User: The target is bacterial small ribosomal subunit protein bS20.

Target sequence: MPNIKSAIKRVQITRKRTLRNASLKSMLRTSIKKFHVTLQSGNLEAAERQLREAIRRIDKSVTKGILHRNAAARKKSRLTRKFQAAVKEQQTQQTA

Starting nanobody sequence: EVQLVESGGGLVQAGGSLRLFCAASGFTISGKSMAWLRQAPGKRREWVALISLVDNTDYADSVKDRFTISRDNAKNTVSLQMNSLKPEDTAIYFCARPRGTNRFLWGQGTQVTVSS

All structures and binding effects here are model predictions, not measurements. What does F104G in the binder's CDR3 do?

Model: It is predicted to bind far worse than the starting design, which remains the baseline. The binder's F104 ring lies against target L44, V87, Q90, Q91 and Q94. Glycine leaves no side chain to cover that surface, which may be why the mutant cannot be placed reliably on the target.

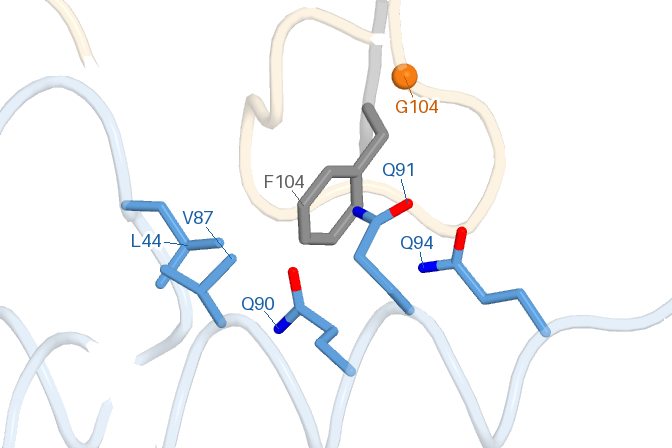
F104G is shown with target L44, V87, Q90, Q91 and Q94, with the old side chain in gray, the new in orange and target residues in blue. Only one of the repeated predictions is pictured each time, with dashes for its possible hydrogen bonds; the text follows the consensus of the predictions, so the two can differ.

User: What about G100D, also in CDR3?

Model: This design scores far below the baseline, so G100 stays. The glycine backbone hydrogen-bonds to target L44 and E45, whereas aspartate brings a negative charge close to E45. Binder R99 gains a backbone bond to E45, but binder K32, T101 and N102 lose contacts with target E48, N43 and G42, respectively. Charge repulsion and reduced backbone freedom probably unsettle the loop.

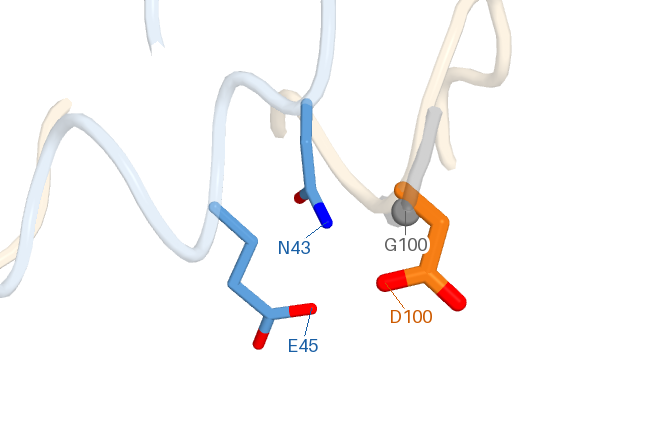
G100D is shown beside target N43 and E45.

User: How does S33P in CDR1 fare?

Model: Predicted affinity falls sharply, and the mutation is dropped. Binder S33 hydrogen-bonds to target E48 through both backbone and side chain, while the proline design has no dependable binding mode. Proline lacks an amide hydrogen to donate and restricts the backbone, and either could be responsible.

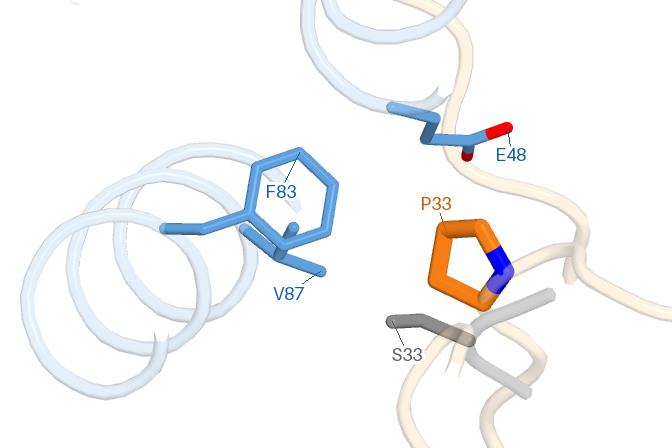
S33P is shown with target E48, F83 and V87.

User: And R97H in CDR3?

Model: It comes out far behind in the prediction, so R97 is retained. The arginine forms salt bridges with target E45 and E48; with histidine, the arrangement of the complex becomes uncertain. Being shorter and mostly neutral, histidine is likely a poor partner for this acidic patch.

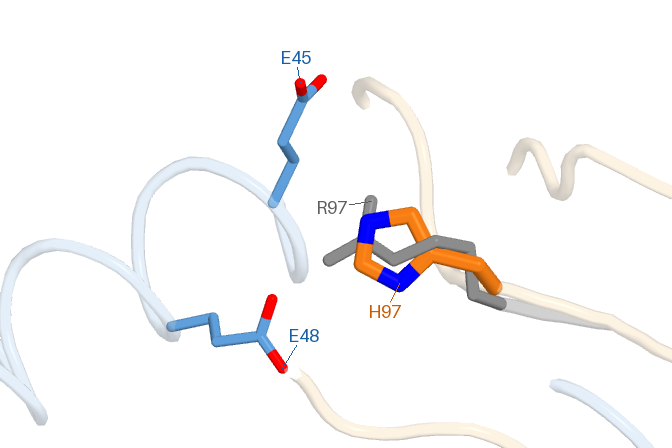
R97H is shown with target E45 and E48.

User: What happens with N56T in CDR2?

Model: It is predicted to bind better and becomes the baseline. Binder N56 only grazes target Q84, whereas threonine hydrogen-bonds to it. Both side chains are polar, so the advantage plausibly comes from where threonine holds its hydroxyl relative to the target helix.

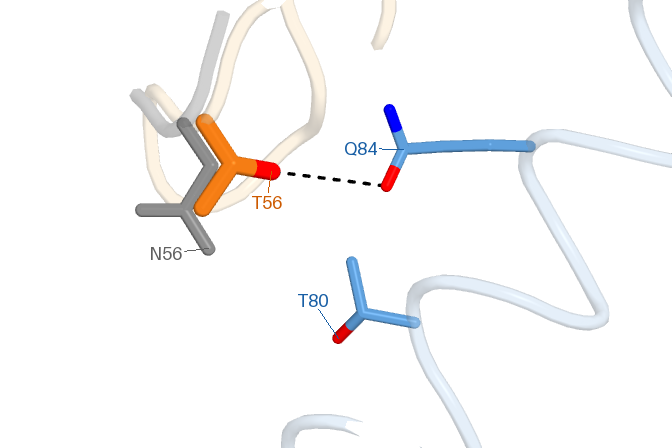
N56T is shown near target T80 and Q84.

User: What does S33L in CDR1 do on that background?

Model: Predicted affinity rises, making N56T+S33L the baseline. Leucine gives up serine's side-chain hydrogen bond to target E48 but keeps the backbone bond, and it settles against target F83 and V87. Binder L53 also gains contact with E48. Covering that hydrophobic patch seems worth more than the lost polar interaction. The contrast with proline suggests that a nonpolar residue suits this position provided the backbone can still make its bond.

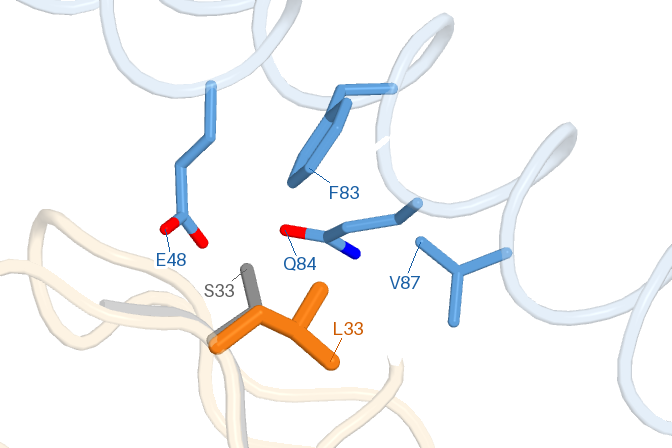
S33L is shown with target E48, F83, Q84 and V87.

User: How about T101K in CDR3?

Model: It scores about level with the baseline and is not kept. In the current baseline, binder T101 just brushes target G42. The lysine residue hydrogen-bonds to target Q90, but through its backbone, so the added charge has no evident partner.

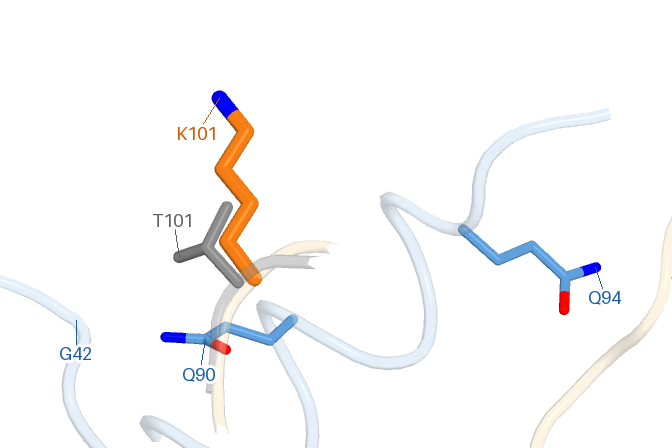
T101K is shown with target G42, Q90 and Q94.

User: And T101Q at the same position?

Model: Predicted binding is essentially unchanged, and T101 stays. In place of threonine's light touch on target G42, glutamine hydrogen-bonds to the backbone of target S41. Meanwhile, binder L53 loses its contact with target E48. These changes may offset each other, or each may simply matter little.

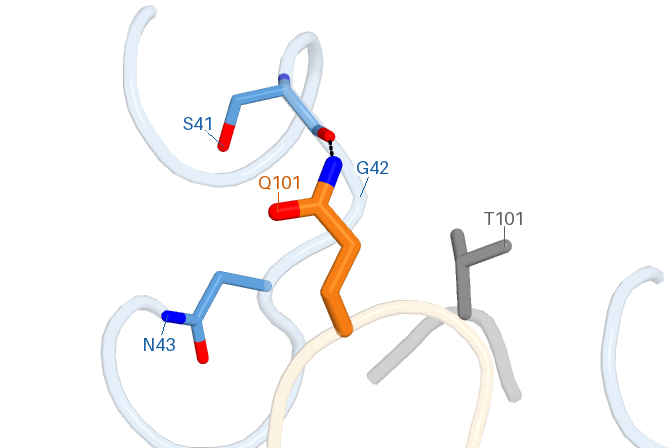
T101Q is shown near target S41, G42 and N43, with the old binder overlaid on the new pose.

User: What does F104K in CDR3 give?

Model: It comes out about even in the prediction, so the baseline keeps F104. Here the ring rests against target L44, Q90, Q91 and Q94. Lysine lies along Q91 and hydrogen-bonds to it, while binder L37 loses its own Q91 contact. Although glycine was tried on an earlier baseline, the comparison suggests that this position needs a substantial side chain but not necessarily an aromatic one. Lysine's long carbon chain and polar tip may together stand in for the ring.

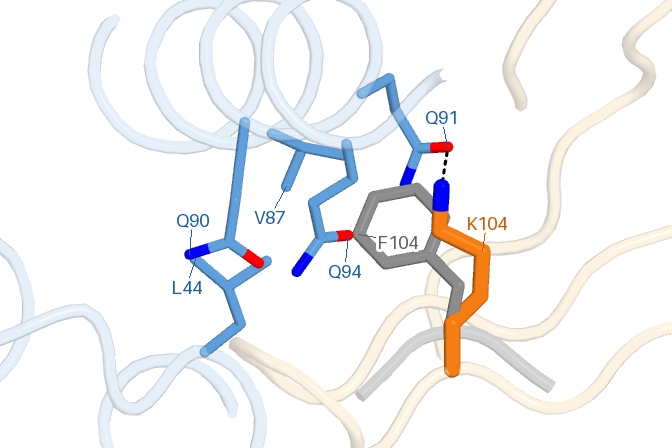
F104K is shown among target L44, V87, Q90, Q91 and Q94.

User: What is the effect of L53S in CDR2?

Model: It is computed to be strongly unfavorable and is discarded. Binder L53 nestles among target E48, L51, R52 and F83, touching both helices of the site. Serine reaches only E48. The likely cost is the lost nonpolar contact with L51, F83 and the carbon stem of R52, which a small polar group cannot replace.

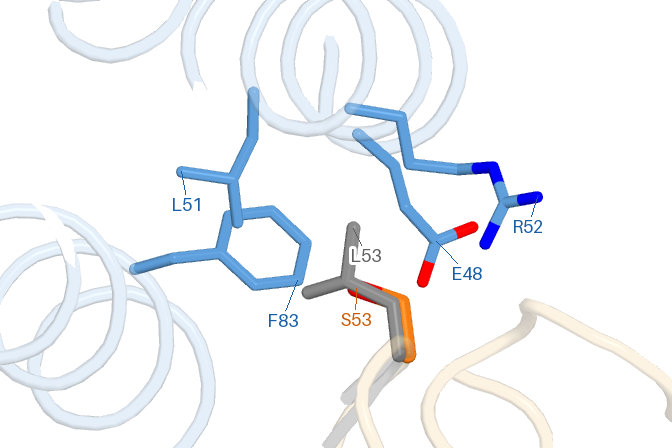
L53S is shown with target E48, L51, R52 and F83.

User: How does P98F in CDR3 compare?

Model: It scores far below the baseline, and P98 remains. The proline fits against target L44 and V87, while the phenylalanine design yields no trustworthy complex. Hydrophobicity alone is evidently not enough here. The larger ring may crowd the site, or the loop may depend on proline's rigidity.

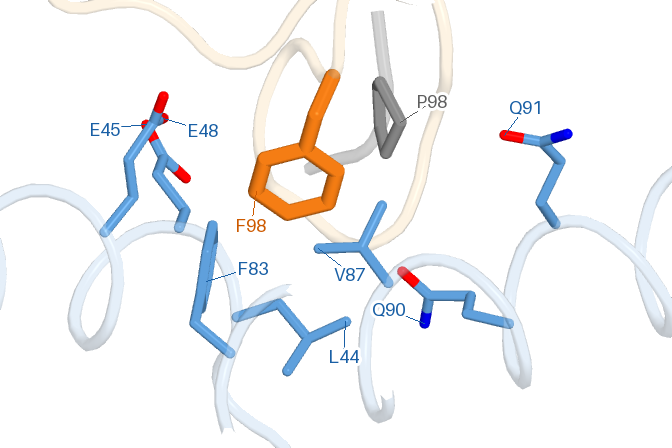
P98F is shown with target L44, E45, E48, F83, V87, Q90 and Q91.

User: What about T101A in CDR3?

Model: Predicted affinity holds steady, and the baseline is unchanged. Alanine sits against target N43, where threonine had only a glancing contact with target G42. Since lysine, glutamine and alanine all perform much like threonine, this side chain probably contributes little.

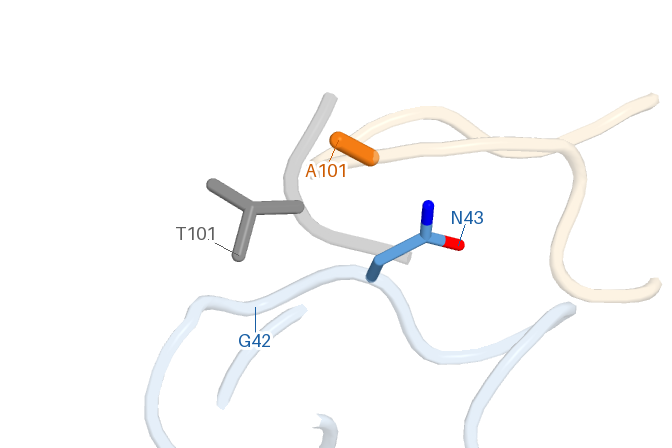
T101A is shown beside target G42 and N43, with the old binder overlaid on the new pose.

User: And G31H in CDR1?

Model: It is computed to be neutral and is not carried forward. Binder G31 hydrogen-bonds to target R52 through its backbone. Histidine makes a side-chain bond to that arginine and leans against it. This may be a roughly equal exchange, though the contacts do not explain why the added packing brings no gain.

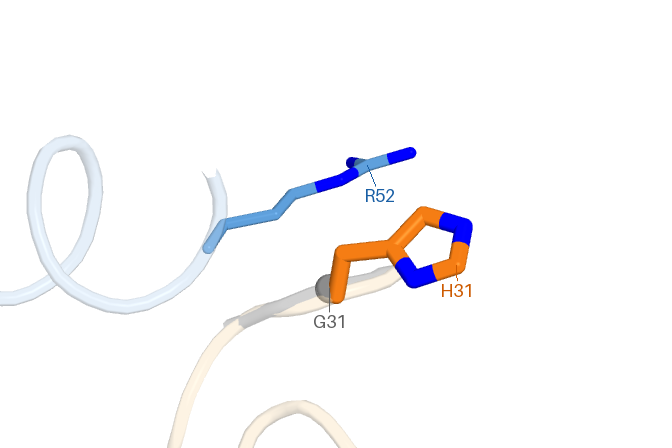
G31H is shown with target R52.

User: What happens with S52D in the binder's CDR2?

Model: This design comes out ahead in the prediction, so the baseline becomes N56T+S33L+S52D. Serine simply rests against target Q84, while aspartate hydrogen-bonds to it, and binder T56 loses its own bond to Q84. A carboxylate is a good acceptor for a glutamine amide, so Q84 may have traded up to a better partner.

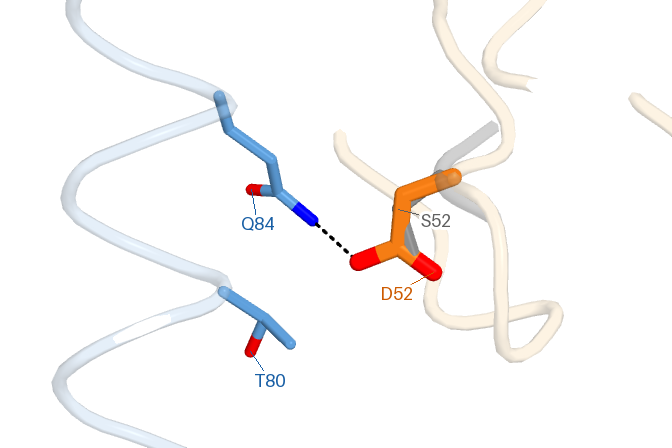
S52D is shown near target T80 and Q84.

User: How does T56Q in CDR2 do?

Model: It is predicted to bind about as well as the baseline, which keeps T56. The threonine now only skims target R81 and Q84, and glutamine is similarly loose against target T80 and Q84. With binder D52 engaging Q84, position 56 appears to matter less than it did.

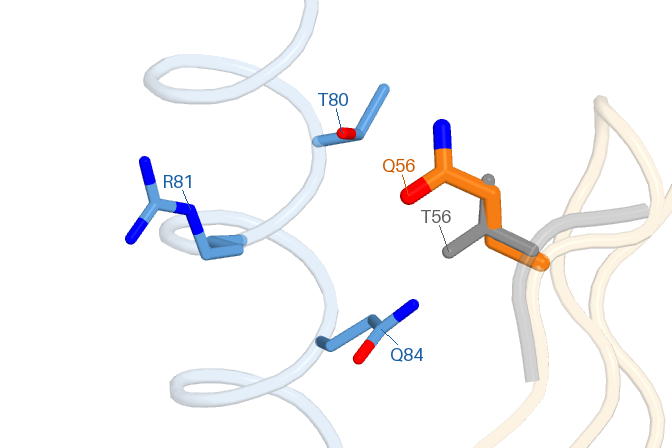
T56Q is shown with target T80, R81 and Q84.

User: What does A96Y in the binder's CDR3 do?

Model: It scores on a par with the baseline and is not adopted. Alanine scarcely reaches target Q91, whereas tyrosine presses against it and hydrogen-bonds to target Q90. Binder W47 also gains contact with Q91, binder R97 a salt bridge to target E45, and binder R99 a backbone bond to target L44. However, binder G100 loses its hydrogen bond to E45, and binder N102 loses those to target G42 and Q90. The gains and losses seem to cancel.

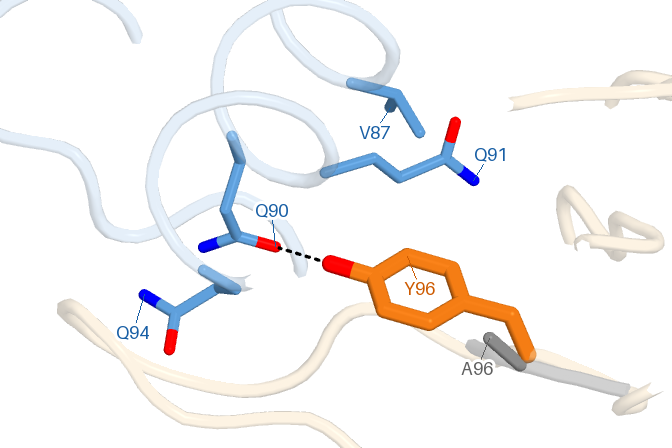
A96Y is shown with target V87, Q90, Q91 and Q94.

User: Which design is best overall, and what does this target want from a binder?

Model: The best is N56T+S33L+S52D, which has a confidently modelled interface and is predicted to bind far better than the start.

Final sequence: EVQLVESGGGLVQAGGSLRLFCAASGFTISGKLMAWLRQAPGKRREWVALIDLVDTTDYADSVKDRFTISRDNAKNTVSLQMNSLKPEDTAIYFCARPRGTNRFLWGQGTQVTVSS

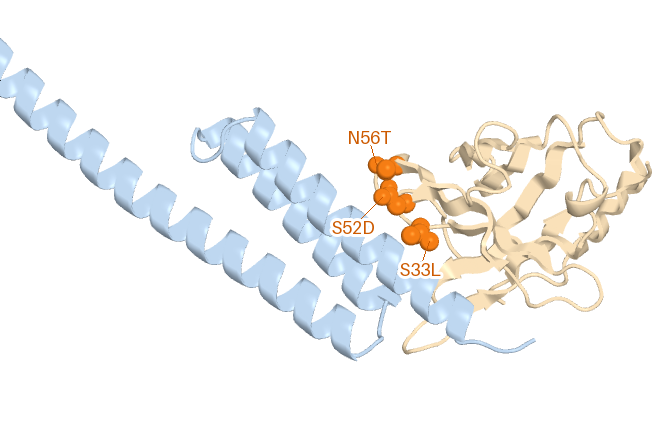
The final complex is shown with the target in pale blue, the binder in pale orange and the side chains changed by N56T+S33L+S52D as orange spheres.

The predictions favor a binder that covers the hydrophobic surface of the two target helices. That means leucine at binder position 33 against target F83 and V87, leucine at 53 against target L51 and its neighbors, and compact proline at 98 against target L44 and V87. Binder position 104 calls for a sizable side chain near target Q91, with phenylalanine and lysine both serving.

Around that core, they favor matched polar partners. Binder R97 pairs with target E48, and binder D52 hydrogen-bonds to target Q84, a role T56 fills when position 52 is serine. Glycine at binder position 100 suits the close approach to target E45. Binder D58 pairs with target K88 and binder N102 bonds to target G42 and Q90, though no mutation tests either directly. Binder positions 31, 96 and 101 tolerate the substitutions tried without predicted gain, as does 56 once D52 is present, so a new hydrogen bond alone is no promise of improvement.

The changes to avoid in the binder, according to the predictions, are proline at 33, a small polar residue at 53, histidine in place of arginine at 97, a bulky ring at 98, an acid at 100 and removal of the side chain at 104.